# Tuning a minibinder against 6-carboxy-5,6,7,8-tetrahydropterin synthase

The target is a bacterial 6-carboxy-5,6,7,8-tetrahydropterin synthase.

Target sequence: MFEICVESHFCAAHRLNNYLGACENLHGHNFKVEVVVRCKKLNQIYIGIDFKELKKYLKEILSTLDHRYLNEIDYFSKTNPTSEMIAKYIFETLKPRIKDCMLYSVSVYETPTSKVTYTED

Starting binder sequence: GSRYLSPAEQARARRRVRRLFRRARRLRSKARKKAVLDQVAEIFSKVELDEELFEEFIELMREVR

Every structure here, and every judgment that a mutation raises, lowers or preserves binding, is computed rather than measured.

## Around the target's Tyr69 and His67

The first trial concerns binder Ile58, which sits on helix 3 and rests against the target's Tyr69. Consider I58K, which is predicted to worsen binding. The variant finds no convincing placement on the target, so we have no new contacts to inspect. Isoleucine offers a compact, nonpolar surface to the aromatic ring, and a flexible, charged lysine is probably a poor substitute. The starting sequence remains the working design.

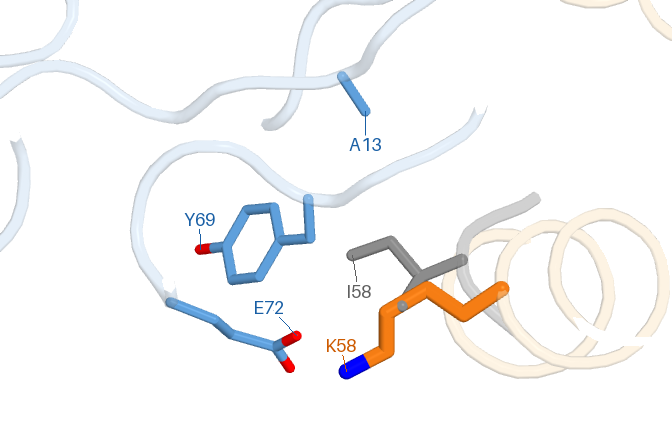
I58K near target Ala13, Tyr69 and Glu72, with the old side chain in gray, the new one in orange and the target's residues in blue. Here and below, any dashes link polar atoms that lie close in one sampled model; the text goes by what most predictions agree on, which may be fewer bonds.

On helix 2, binder Lys34 leans on the target's His67. What K34R does to predicted binding is leave it about as it is. Arginine keeps that packing and adds a backbone hydrogen bond to His67, with no clear benefit. Both side chains are long and positive, so they presumably do much the same job. Lysine stays.

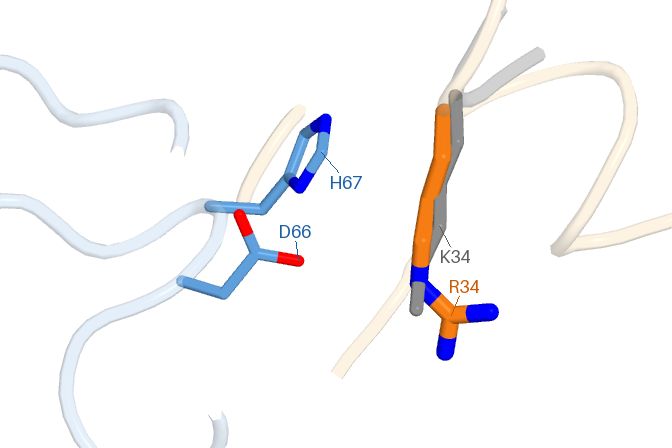
K34R beside target Asp66 and His67.

The next trial combines R23Q, E51K and M61L. In the binder, Arg23 on helix 1 has no lasting contact with the target. On helix 3, Glu51 forms a salt bridge with target Arg15, and Met61 lies against target Ala13, His67 and Arg68. Together the mutations likely disfavor complex formation in the model, and they are dropped. No reliable complex emerges. Putting a positive charge opposite Arg15 is an obvious suspect, but a shorter, branched leucine may also fit methionine's space badly, and the trial cannot separate the effects.

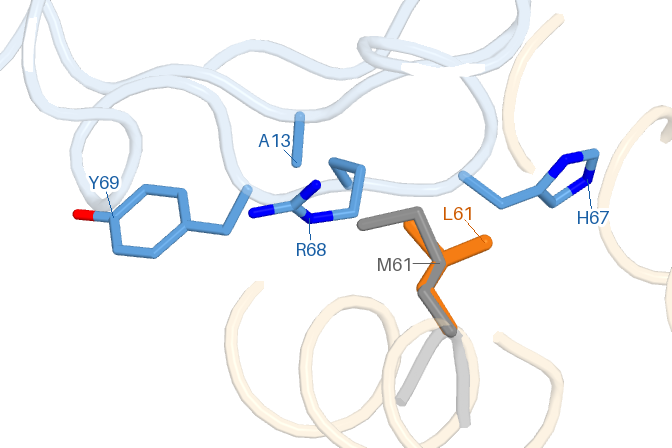
M61L near target Ala13, His67, Arg68 and Tyr69, with the variant overlaid on the earlier design's pose.

Along helix 3, binder Phe57, Ile58 and Val64 touch target Ala13, Tyr69 and His67, respectively. Consider F57Y, I58L and V64S, which together are expected to worsen binding. Again the binder has no well-defined position. The set adds a hydroxyl to one nonpolar contact, reshapes another and makes the third small and polar. Any of these could loosen the packing, and none is carried forward.

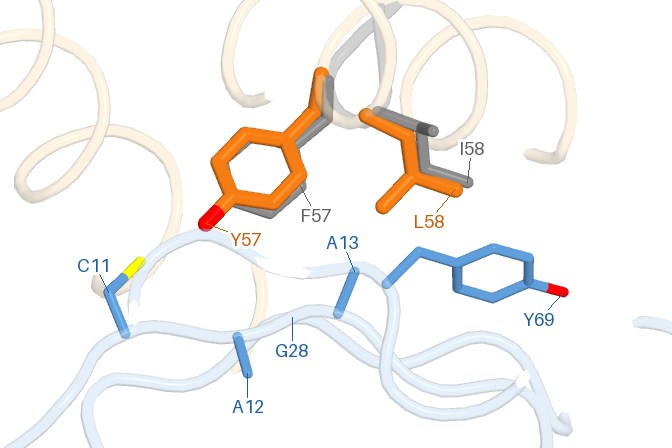
I58L and F57Y near target Cys11, Ala13, Gly28 and Tyr69, with the variant overlaid on the earlier design's pose.

## The target's Asn30 and Leu26

Binder Asp38, on helix 2, makes a backbone hydrogen bond to target Asn30 and also hydrogen-bonds to target His67. What D38S does to computed binding is strengthen it. Serine keeps the backbone bond to Asn30, while the bond to His67 drops out of this model, so the contacts alone don't explain the gain. A carboxylate is costly to strip of water, and a small, neutral hydroxyl may sit more comfortably here. D38S enters the working design.

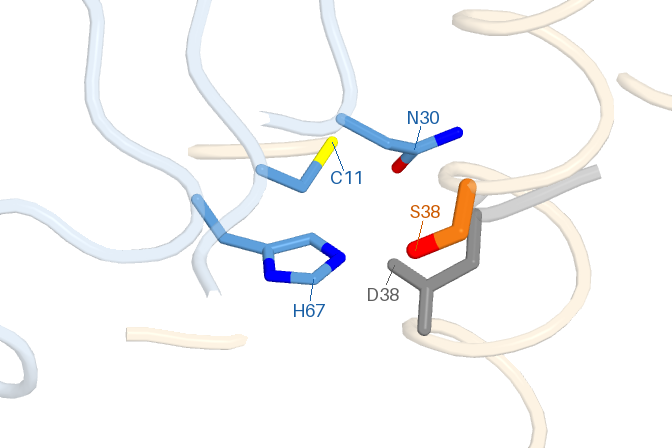
D38S among target Cys11, Asn30 and His67.

Three binder phenylalanines change at once in F44L, F54I and F57L. Phe44 on helix 2 covers target Gly28. On helix 3, Phe54 meets target Ala13, Leu26 and Tyr69, and Phe57 meets Ala13. By the prediction, the combination strongly disfavors complex formation, and it is set aside. The model cannot dock the variant with any confidence. All three replacements are still hydrophobic, which suggests that size and shape matter somewhere in this group, either against the target or within the binder's own fold.

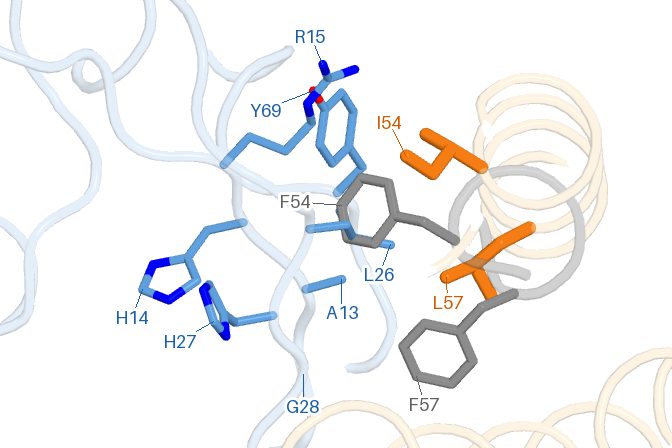
F54I and F57L near target Ala13, Leu26, Gly28 and Tyr69.

Binder Lys46, on helix 2, makes no persistent contact with the target. Consider K46E, which is predicted to improve binding. The glutamate makes none either, but its neighbors shift. Binder Ala41 now packs against target Gly28, and binder Ser45 forms a backbone-to-backbone hydrogen bond with that glycine, while binder Phe44 comes away from Gly28 and binder Leu49 from target Leu26. The effect looks indirect: reversing a charge on this very basic stretch of the binder may alter how helix 2 settles. The working design takes on K46E.

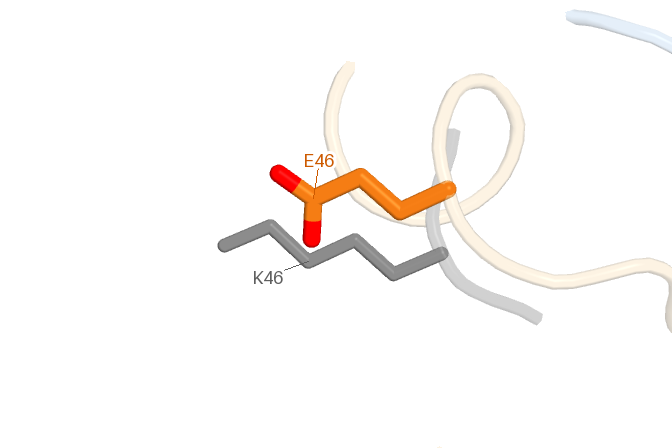
K46E, with no target residue close enough to be drawn.

In the loop between helices 2 and 3, binder Leu49 now only grazes target Leu26. What L49D does to modelled binding is weaken it. The aspartate does pack against Leu26 and hydrogen-bond to its backbone, and binder Phe54 and Phe57 pick up contacts with target Arg15 and Gly28, respectively. However, the backbone bond from binder Ser45 to Gly28 is lost. That loss, or the cost of placing a charge beside a leucine, may outweigh the additions. Leu49 is retained.

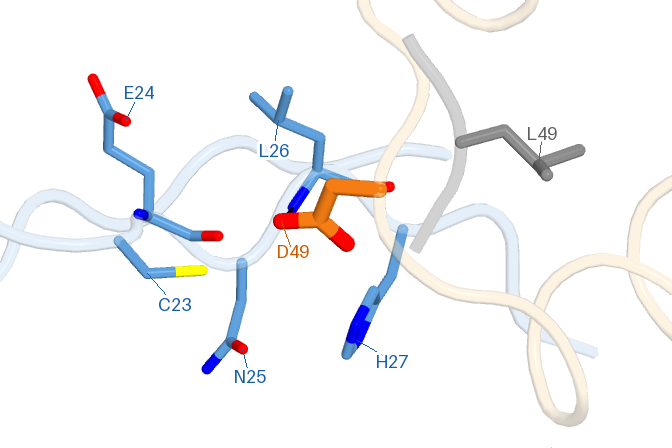
L49D beside target Asn25, Leu26 and His27.

## The target's His67 and Gly28

Binder Met61 reaches from helix 3 to target Ala13, His67 and Arg68. M61W likely disfavors complex formation, by a wide computed margin. No dependable binding geometry is found. Methionine can bend to fit among several neighbors, whereas tryptophan's large, rigid ring probably cannot. The working design keeps Met61.

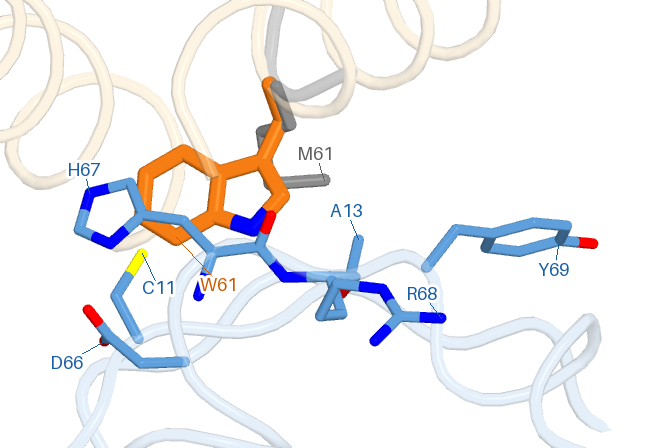
M61W near target Ala13, His67, Arg68 and Tyr69, with the variant overlaid on the earlier design's pose.

From helix 2, binder Leu37 presses on the same target His67. Consider L37N, which is predicted to worsen binding sharply. This variant also lacks a credible placement and is discarded. Asparagine is close to leucine in size, so polarity is the likelier problem. The histidine ring seems to need a nonpolar partner on this side, and the leucine may also help hold the binder's helices together.

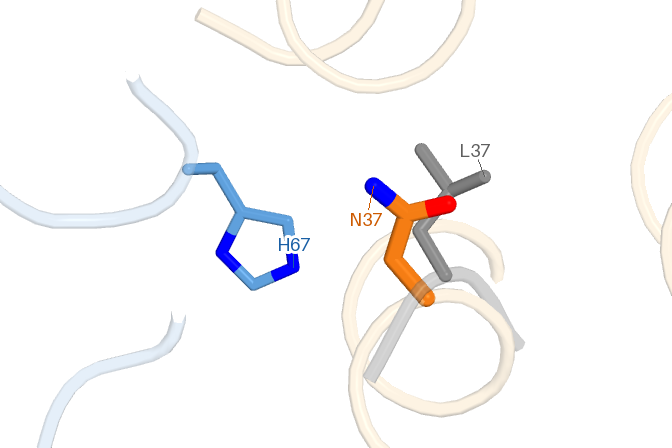
L37N next to target His67.

Further along helix 2, binder Ser45 has its backbone bond to target Gly28 and also touches target His29. What S45M does to predicted binding is weaken it. The methionine reaches target Thr111, but both of the serine's interactions disappear. A long side chain may prevent the close approach that two backbones need in order to hydrogen-bond, and the new contact apparently does not compensate. Ser45 stays.

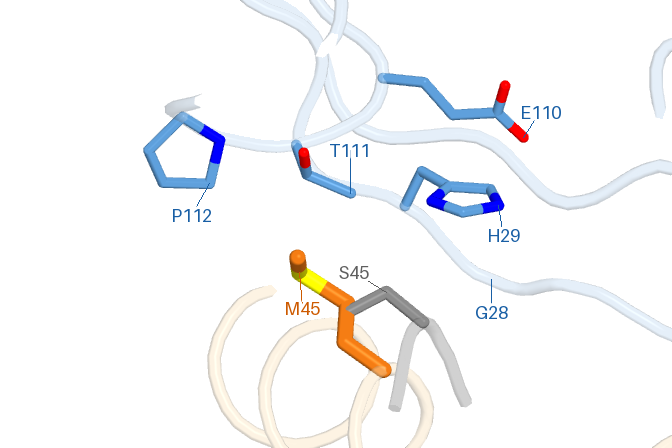
S45M near target Gly28, His29 and Thr111.

## From the target's Asn30 across to Arg68

This trial brings together E42D, F54A and R65Q. Binder Glu42, on helix 2, scarcely reaches target Asn30, and binder Phe54 packs against target Ala13, Leu26 and Tyr69. Binder Arg65, at the C-terminus, lies against target Arg68, which puts two positive charges close together. The three mutations likely favor complex formation, with a large predicted gain, and all join the working design.

Binder Asp42 now hydrogen-bonds to Asn30, and Ala54 touches only Leu26. Gln65 still packs against Arg68, without the like-charge pairing, and adds a hydrogen bond to the backbone of target His67. Elsewhere in the binder, Phe44 gains contact with Leu26, Glu48 packs against and hydrogen-bonds to target Asn25, and Ala41 leaves target His29. Relief of repulsion, a better-placed carboxylate and room freed by removing a ring are all plausible contributors, but no single mutation can take the credit.

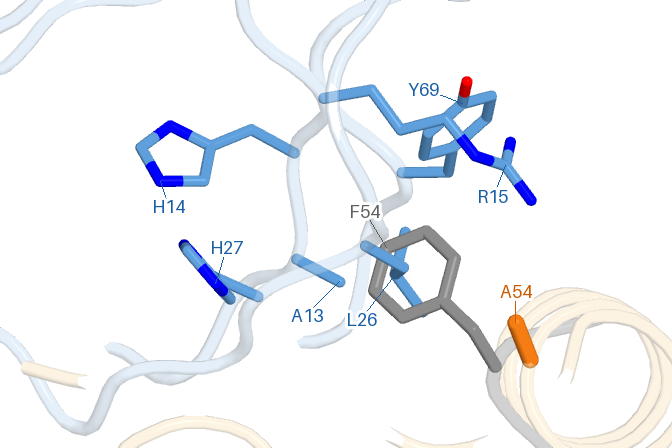
F54A near target Ala13, Leu26 and Tyr69.

## The target's Ala13 and Leu26 patch and the binder's helix 1

In the working design, binder Ile58 touches both Leu26 and Tyr69 of the target. Consider I58H, which is expected to make binding much worse. The model no longer settles on a trustworthy complex. Like the earlier lysine, histidine brings polar atoms to a nonpolar contact, and its flat ring has a different shape. Leucine, tried only alongside other mutations, tells us little on its own. Isoleucine is kept.

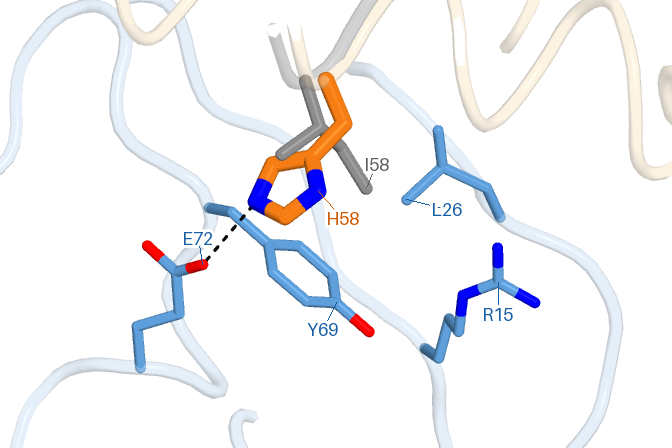
I58H among target Arg15, Leu26, Tyr69 and Glu72.

Next door, binder Phe57 rests on target Ala13. What F57I does to computed binding is weaken it greatly. The isoleucine makes no steady contact with the target, and helix 2 rearranges its interactions. Binder Phe44 moves onto target Ala13 and Gly28, and binder Ala41 onto target His29. Meanwhile binder Lys34 loses a salt bridge to target Asp66, Ser38 a hydrogen bond to target Asn30, and Ser45 its backbone bond to Gly28. The phenyl ring probably provides reach and bulk that keep both helices seated, so it remains.

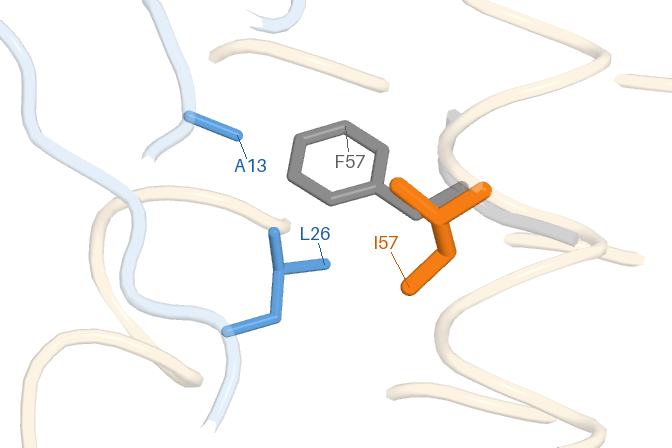
F57I near target Ala13 and Leu26.

Binder Ala41 sits directly against target Gly28. A41L likely disfavors complex formation, and the predicted loss is large. The leucine touches more of the target, namely Cys11, Ala13 and Gly28, and binder Phe44 also meets Gly28. Yet the salt bridge from binder Lys34 to target Asp66 goes, as do binder Ser38's hydrogen bonds to target Asn30. The extra bulk seems to wedge helix 2 away from its polar partners. The working design keeps alanine.

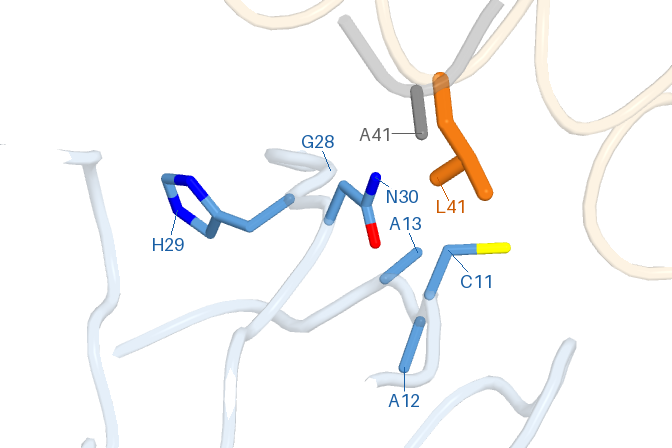
A41L near target Cys11, Ala13, Gly28 and Asn30.

Binder Gln10, on helix 1, has no regular partner on the target. Consider Q10K, which is predicted to leave binding essentially alone. The lysine finds no partner either, as one might expect this far from the interface, and it is not adopted.

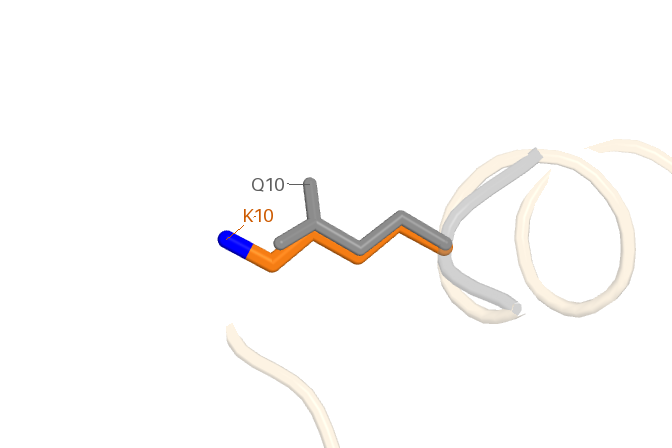
Q10K, with no target residue near enough to be drawn.

## What this target wants from a binder

The best design overall carries D38S, E42D, K46E, F54A and R65Q. It is predicted to bind far better than the starting design, with a confidently modelled interface.

Final binder sequence: GSRYLSPAEQARARRRVRRLFRRARRLRSKARKKAVLSQVADIFSEVELDEELAEEFIELMREVQ

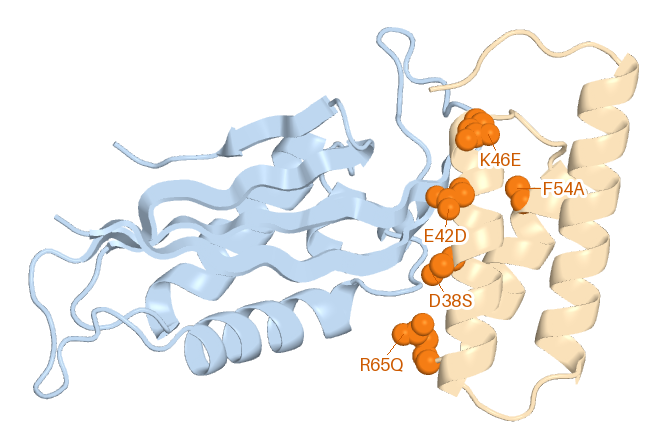
The whole final complex, with the target in pale blue, the binder in pale orange and the side chains that differ from the start as orange spheres.

The predictions favor an interface carried by helices 2 and 3, with well-fitted nonpolar side chains at its center. That means binder Leu37 against target His67, Phe57 against Ala13, Ile58 against Leu26 and Tyr69, and a flexible Met61 against His67, Arg68 and Tyr69. Binder Phe44 and Val64 add packing, though neither was varied alone, and position 54 can do without a ring in the final combination.

Along the target's Gly28 to Asn30, the models prefer small side chains: binder Ser38, Ala41 and Ser45, accompanied by a hydrogen-bonding Asp42. Around the edge, the favored design pairs opposite charges, with binder Lys34 facing target Asp66, Glu51 and Glu55 facing Arg15, and Arg62 facing Glu72. It places a neutral Gln65 beside target Arg68, and does better with glutamate than lysine at binder position 46, which makes no steady contact.

The predictions argue against polar side chains at binder positions 37 and 58, aspartate at 49, isoleucine in place of the ring at 57, and added bulk at 41, 45 or 61. New contacts offer little when they come at the expense of the hydrogen bonds that appear to hold helix 2 against the target.